# A minibinder against a bacterial SnoaL-like protein

The starting design is a 74-residue minibinder that rests its second, third and fourth helices on a bacterial SnoaL-like domain-containing protein.

Target sequence: METTQIEAKAKEFIDALHALEQGRADDANQLAALFAQNATLRNAALDNKEAEIKGADQILRFWIEYKETLGEVFSRFHHVIASDKAAGLFWTTTGVNPAGEAVNYHGSTLLQFGSEGKIEFFRGYYDTRELVVKSDS

Starting design: MKFKFTAEELREMLEKMSPEALKEFLSELLDAGKDAYAEFRKRLYEVSPEVRKEVRQALQEVAAERIEKAKKKQ

A model of the two together, with the target as the first chain:
């Protein structure tokens, strides 16, 4: 795919993520629909035993858990860098989780696209210790 | 703080608040504890997407301010 097509696909992901963040857990369905049926997802929050999620059902559940865990957050994307196969996204996520705790963290995401324009691989990079600001330490 | 407002009453109240008043209200709500915030959040999903977006923006500002204050206390 051309770089401009990859940029457009990355924007579709950003828009669907924003719809989830501004919406409800059910809005995870349209975000998950951007992923290929056999896509894989890795995230820094996964334990070292199960670093990889695979398949449409597990990816949908991941995005539902994203909304249920983070609550009222919004992700600002500072840079989007694209090649003919992949996009790098750089972001900061800020808001308040369902427990009323402040959330503010930053990171990056790798998206790799298949020939049909679906996401085949997703990996989020961030320090899990920064996900919720602690009052002590 | 106790919430007995309908979604419509909440929307009307929030629309009359300045941005500064909304942030103060939300800050007090968060200080009231997780149960108070949870009740407010249920009502938040009963209002229009436009009102919900304004409240989220104010929550993001309150969160950022609390994080900055926590860093300075270290």
């Amino acid at each position: 795919m051309e770089t401009t097509q990859i940029e457009a696909k990355a924007k579709e992901f950003i828009d669907a993520l924003h719809a989830l963040e501004q919406g409800r857990a059910d809005d995870a369905n349209q975000l998950a629909a951007l992923f290929a049926q056999n896509a894989t997802l890795r995230n820094a929050a996964l334990d070292n035993k199960e670093a990889e999620i695979k398949g449409a059902d597990q990816i949908l559940r991941f995005w539902i858990e994203y909304k249920e865990t983070l609550g009222e957050v919004f992700s600002r994307f500072h840079h989007v860098i694209a090649s003919d196969k992949a996009a790098g996204l750089f972001w900061t996520t800020t808001g308040v989780n369902p427990a009323g705790e402040a959330v503010n963290y930053h990171g990056s995401t790798l998206l790799q696209f298949g020939s049909e324009g679906k996401i085949e691989f997703f990996r989020g990079y961030y320090d899990t210790r920064e996900l919720v600001v602690k009052s002590d330490s | 703080m106790k919430f007995k407002f309908t979604a419509e009453e909440l929307r009307e109240m929030l629309e009359k608040m300045s941005p500064e008043a909304l942030k103060e209200f939300l800050s007090e709500l968060l200080d009231a504890g997780k149960d108070a915030y949870a009740e407010f959040r249920k009502r938040l999903y009963e209002v229009s997407p436009e009102v919900r977006k304004e409240v989220r923006q104010a929550l993001q500002e309150v969160a950022a301010e609390r994080i900055e204050k926590a860093k300075k206390k270290q």

All structures and binding outcomes here are computed, not measured. Residues belong to the binder unless marked as the target's.

L30, Y37 and L59 gather around target V96, while A63 and I67 lie along the strands bearing target G95, A102 and N104. On the polar side of the site, R41 and R56 form salt bridges with target E72, and Y45 hydrogen bonds to it. Each round edits the current lead, meaning the best design so far.

## Along the target's strands

True or false: Q60->I strengthens binding. True, predicted binding improves, and this becomes the current lead. On helix 4, Q60 only grazes the target, whereas isoleucine packs against target F74 and T94. A branched, nonpolar side chain probably suits that aromatic ring and threonine methyl better than an amide does.

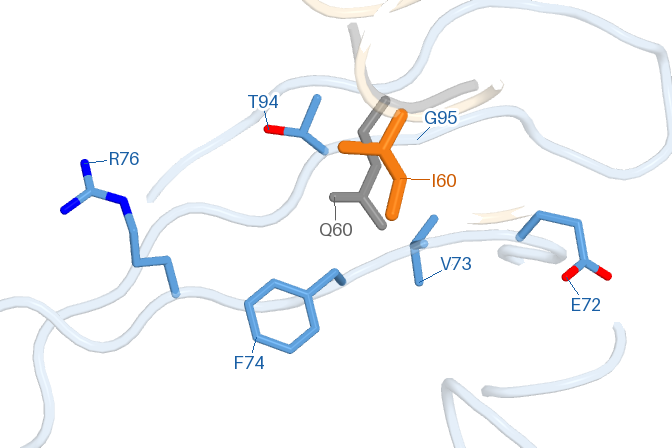
Q60->I near target F74 and T94, with the old side chain gray, the new one orange and target residues blue. Throughout, dashed lines are the polar contacts of just the one model drawn; the text follows the consensus of the predictions, so the two can differ.

Is the variant with L30->I and R66->T a weaker or stronger partner? Much weaker, by prediction. Position 30, on helix 2, touches target V96 and G100 either way. On helix 4, T66 reaches target A102 and S135, where arginine has no stable partner. New contacts therefore guarantee nothing, and neither edit can be blamed alone.

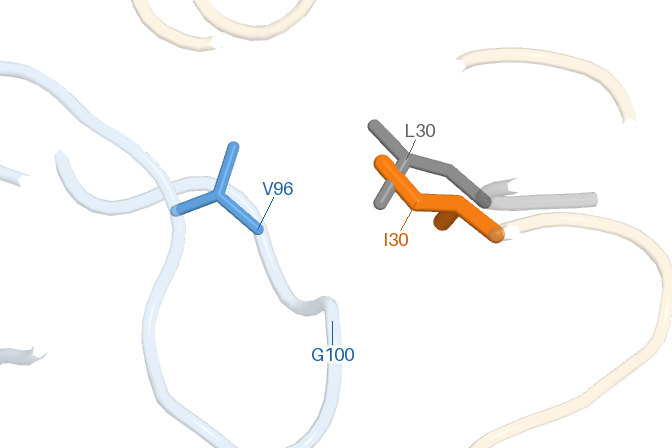
L30->I beside target V96 and G100.

Should L44->I with A63->S count as a downgrade from the current lead? Yes, a large predicted one. Position 44, on helix 3, loses its faint touch on target E72. On helix 4, S63 hydrogen bonds to the backbone of target G95 but gives up target A102, and L30 leaves target V96. Serine may be too polar for this spot, though its effect is not isolated.

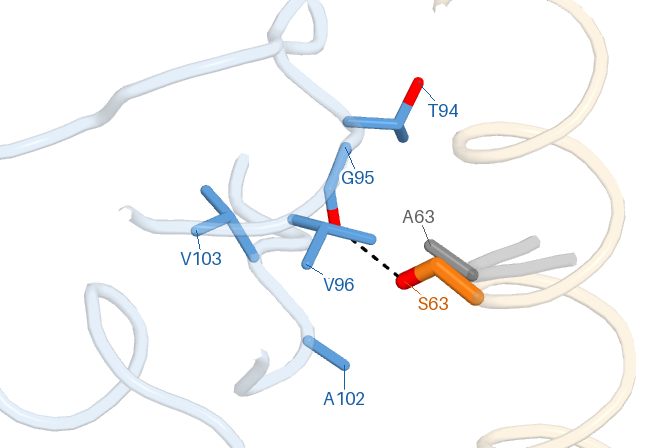
A63->S among target G95, V96 and A102.

Does R66->L help or harm binding? It harms predicted binding greatly. Neither side chain holds a steady contact with the target, so the contacts offer no explanation.

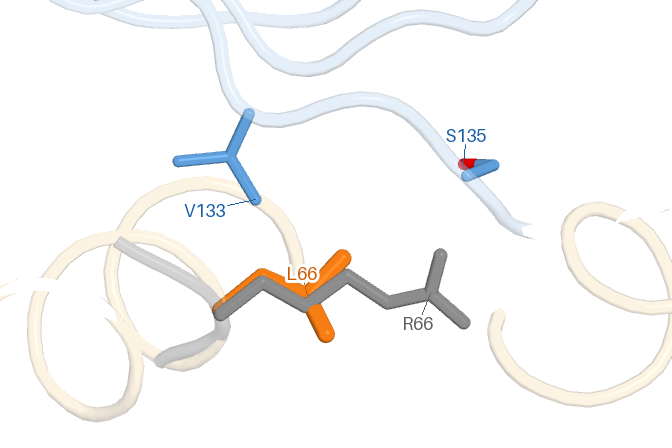
R66->L with target V133 and S135.

## The polar patch and helix 4

True or false: R56->H with R66->K strengthens binding. True, computed binding improves, and both edits join I60 in the current lead. R56, on helix 4, bridges to target E72 and hydrogen bonds to the backbone of target E21 and Q22, but lies near the like-charged target K67. Histidine sheds both the bridge and the repulsion, bonding to the backbone of target E21 and V73.

Meanwhile, Y37 gains a hydrogen bond to target E72, L44 packs against that glutamate, R41 meets target P98, and I60 leaves target T94. K66 has no lasting contact, which suggests histidine matters more, but the pair shares the credit.

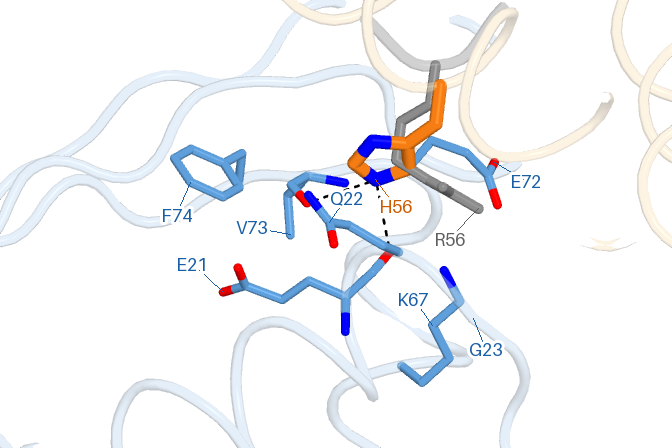
R56->H among target E21, Q22, K67, E72 and V73.

Do A63->G and A64->G make a weaker or stronger partner? Far weaker, the modelling says. A63 rests on target G95, which glycine only skims, while position 64 brushes target T94 either way. Y37, R41 and L44 also lose contacts with target E72. Adjacent glycines plausibly loosen helix 4 as well as removing packing surface.

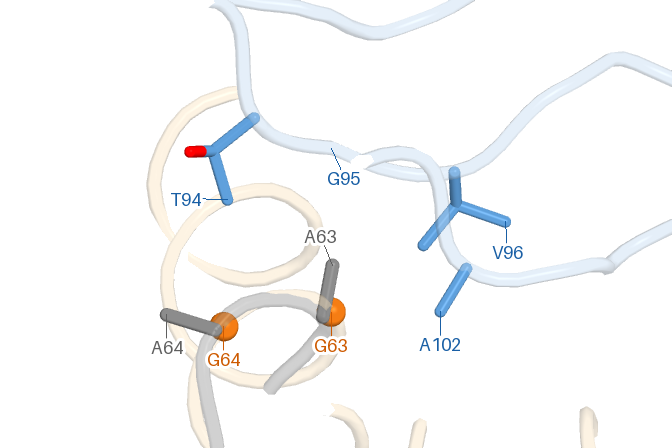
A63->G and A64->G opposite target T94 and G95.

Is A63->N with I67->Y a downgrade? Yes, it is predicted to be. Asparagine adds a hydrogen bond to the backbone of target G95 and touches target V96. One helical turn along, tyrosine keeps isoleucine's contact with target N104 but loses target A102. Either larger residue may fit the strands less well.

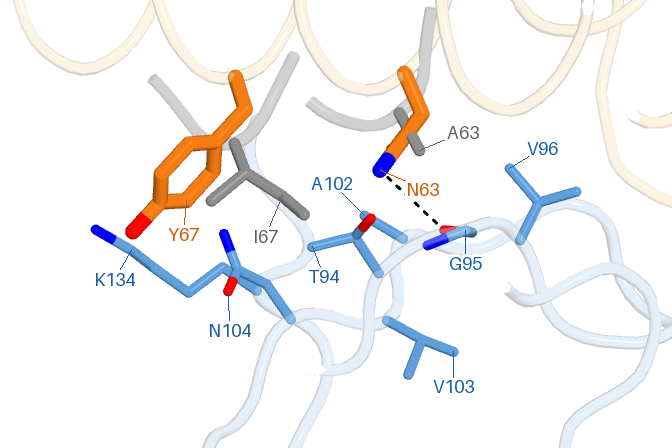
A63->N and I67->Y along target G95, V96, A102 and N104.

## In and around the contact faces of helices 3 and 4

Does E39->T help or harm? It harms modelled binding. Neither residue at this helix 3 position engages the target, yet Y37 and L44 lose their contacts with target E72. Threonine, a poorer helix former, may unsettle the helix that carries them.

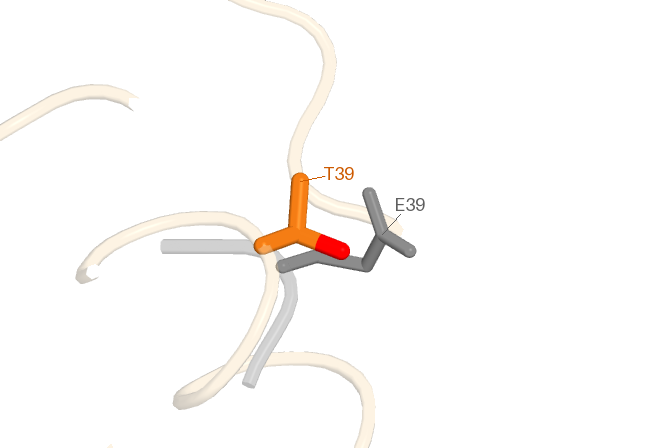
E39->T, with no target residue close enough to draw.

True or false: K73->R strengthens binding. False; predicted binding is essentially unchanged, and the current lead stays. The edit preserves the charge at the end of helix 4, where neither residue has a steady target partner.

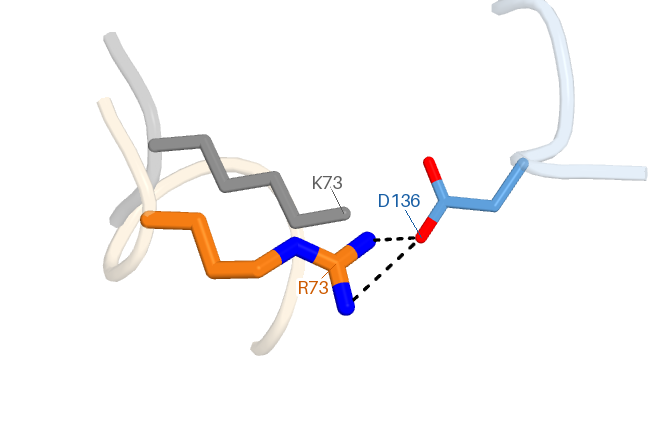
K73->R with target D136.

Is the variant with K42->E and K53->E a weaker or stronger partner? Much weaker, as computed. Position 42, on helix 3, stays off the target, and position 53, on helix 4, still grazes target Q22. H56 gains a hydrogen bond to target E72 as Y37 loses its own. Reversing both charges may disfavor the approach to this acidic residue.

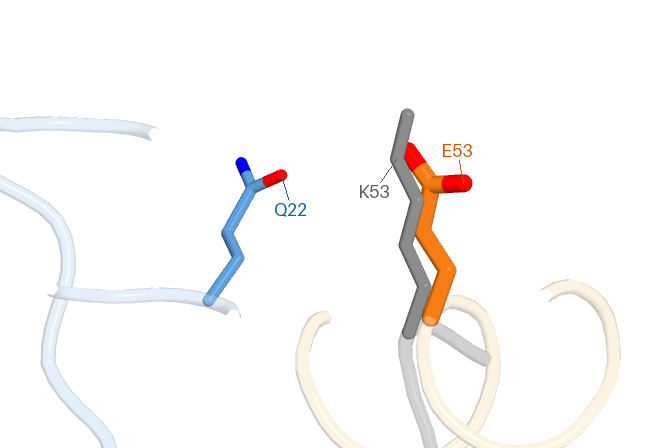
K53->E beside target Q22.

Should L44->K be considered a downgrade? Yes, predicted binding weakens. Lysine keeps leucine's packing against target E72 and adds a salt bridge, but R41 loses its own bridge there and Y37 its hydrogen bond. The new charge seems to displace existing partners.

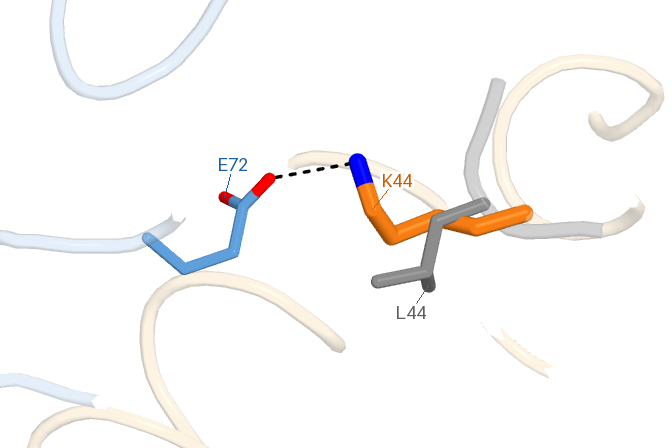
L44->K beside target E72.

Does K53->E alone help or harm? It harms computed binding, though less than it does with K42->E. The light touch on target Q22 persists, while Y37, R41 and L44 lose contacts with target E72. Longer-range repulsion from target E21 and E72 is one possible cause.

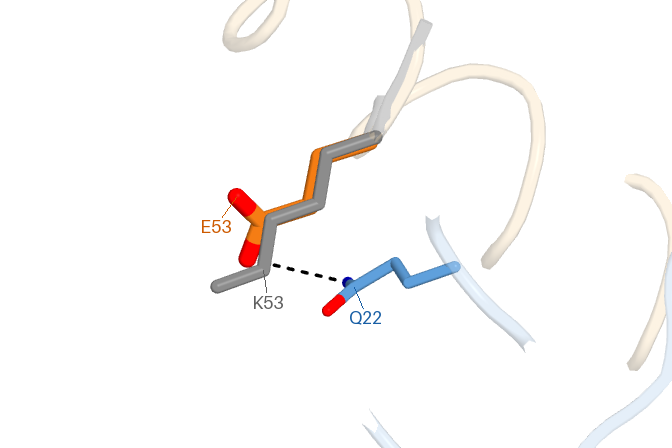
K53->E near target Q22.

True or false: L44->N strengthens binding. False; binding is predicted to weaken. Asparagine gives up leucine's contact with target E72, and the Y37 hydrogen bond and R41 salt bridge go too. Leucine's shape may help keep this cluster in place.

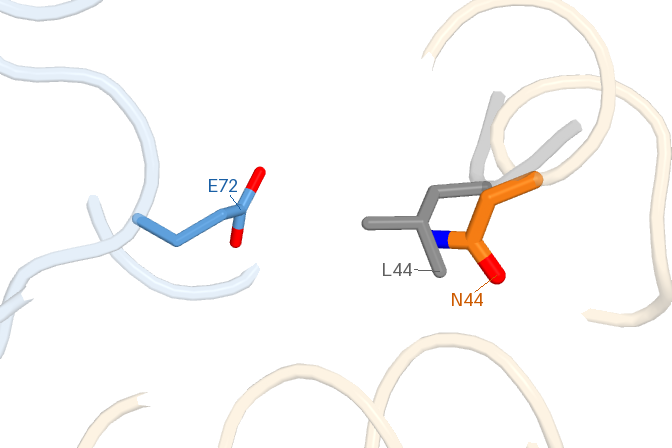
L44->N near target E72.

Is the K34->Y variant a weaker or stronger partner? Far weaker, in the prediction. Both residues reach from helix 3 to target A99, but with tyrosine, Y37, R41 and L44 lose contacts with target E72. A bulky ring against the target's loop may shift how the helix sits.

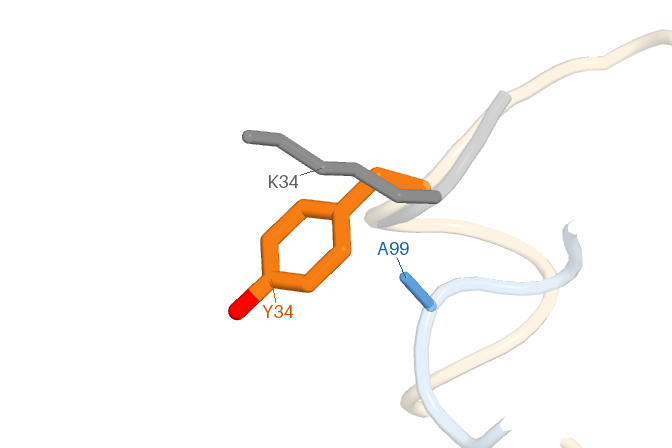
K34->Y beside target A99.

Is A70->E a downgrade from the current lead? No, it is computed as a lateral move and is not kept. Neither residue at this helix 4 position holds on to the target. L44 slips off target E72 at no evident cost, so that contact alone seems dispensable.

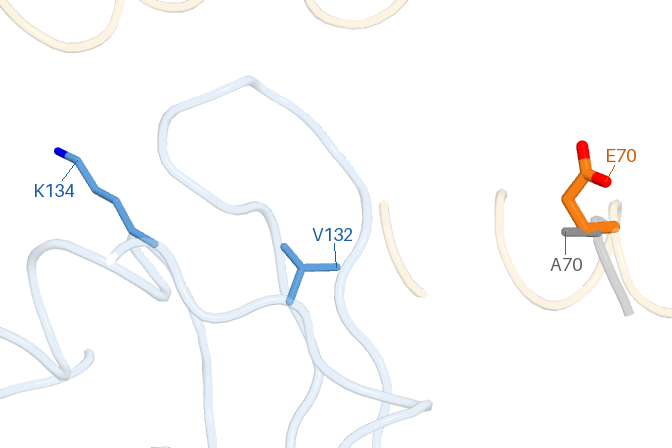
A70->E with target V132 and K134.

## Around target E72 and the rim

Does H56->N help or harm? It harms predicted binding severely. Asparagine hydrogen bonds to target Q22 and still touches target E72, but lacks histidine's bonds to the backbone of target E21 and V73. I60 also loses target V73. The ring probably spans the gap between the target's helix and strand better than the shorter amide.

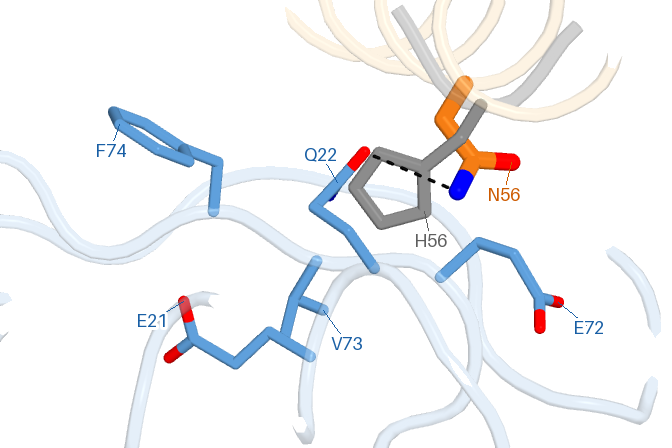
H56->N among target E21, Q22, E72 and V73.

True or false: S18->N with L44->K strengthens binding. False; modelled binding gets much weaker. K44 again bridges to target E72 as R41 and Y37 lose their bonds to it. The drop exceeds that of L44->K alone, but position 18 sits in a loop with no stable target contact before or after, leaving the difference unexplained.

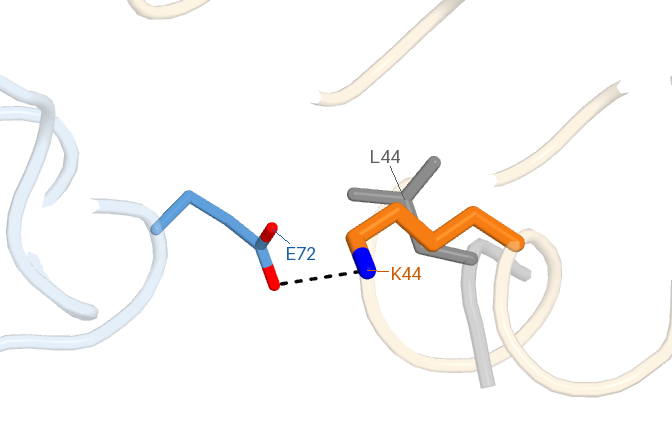
L44->K next to target E72.

Do R41->Y and L44->E make a weaker or stronger partner? Far weaker, by prediction, with a pose too uncertain for new contacts to be read. The edits remove the arginine that bridges to target E72 and put an acid where leucine touches that glutamate, so charge mismatch is a reasonable guess.

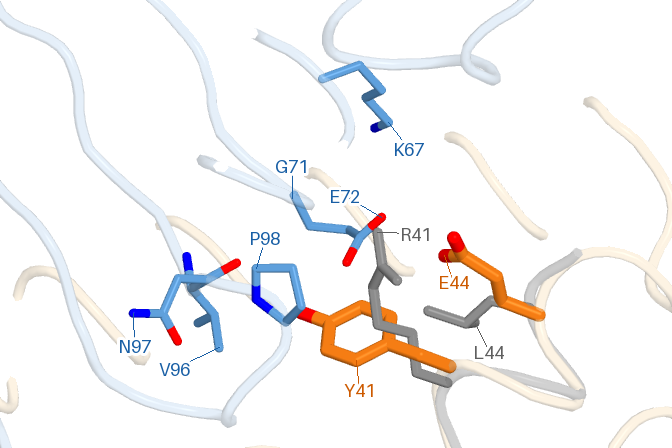
R41->Y and L44->E, laid onto the earlier design's pose, near target E72 and P98.

Is K53->R with A70->I a downgrade? No, predicted binding is about the same, and the current lead stays. Arginine keeps lysine's charge and its glancing contact with target Q22. Isoleucine reaches target V133, which alanine does not, with no net benefit for the pair.

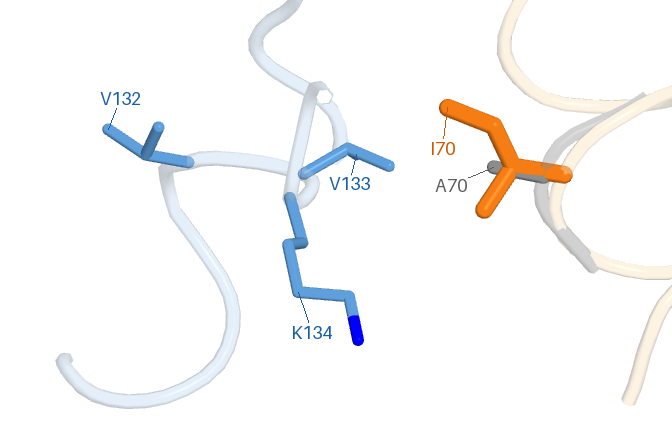
A70->I beside target V132, V133 and K134.

## What the target wants

The best design carries Q60->I, R56->H and R66->K. It is predicted to bind far better than the start, with a confidently modelled interface.

Final design: MKFKFTAEELREMLEKMSPEALKEFLSELLDAGKDAYAEFRKRLYEVSPEVRKEVHQALIEVAAEKIEKAKKKQ

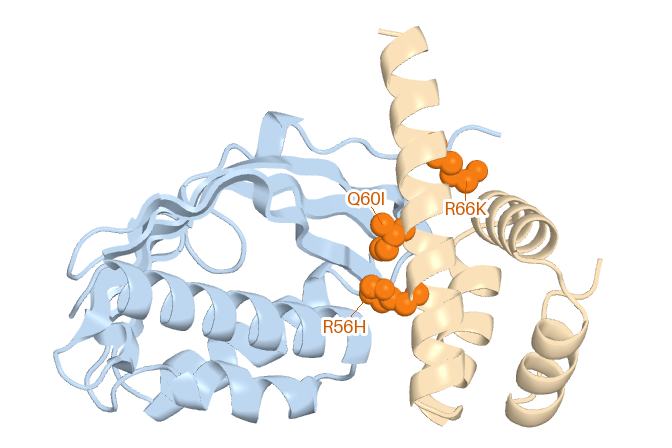
The final complex, with the target pale blue, the binder pale orange and side chains that differ from the start as orange spheres.

The predictions favor nonpolar packing along the target's strands: L30, Y37 and L59 around target V96, isoleucine at 60 against target V73 and F74, a small alanine at 63 over target G95, and I67 against target A102 and N104. Variants with glycine or a polar residue at 63 all fare worse, though each carries a second edit.

At target E72, they favor a salt bridge from R41 and hydrogen bonds from Y37 and Y45, with leucine alongside at 44. Histidine is preferred at 56, where it bonds to the backbone of target E21 and V73. Around the edges, the better designs keep positive side chains at 34, 53 and 66 and glutamate at 39, while 70 and 73 tolerate the edits tried.

The predictions argue against a polar or competing charged residue at 44, an acid at 53, and paired glycines in helix 4. A new hydrogen bond or salt bridge should be weighed against the contacts it displaces.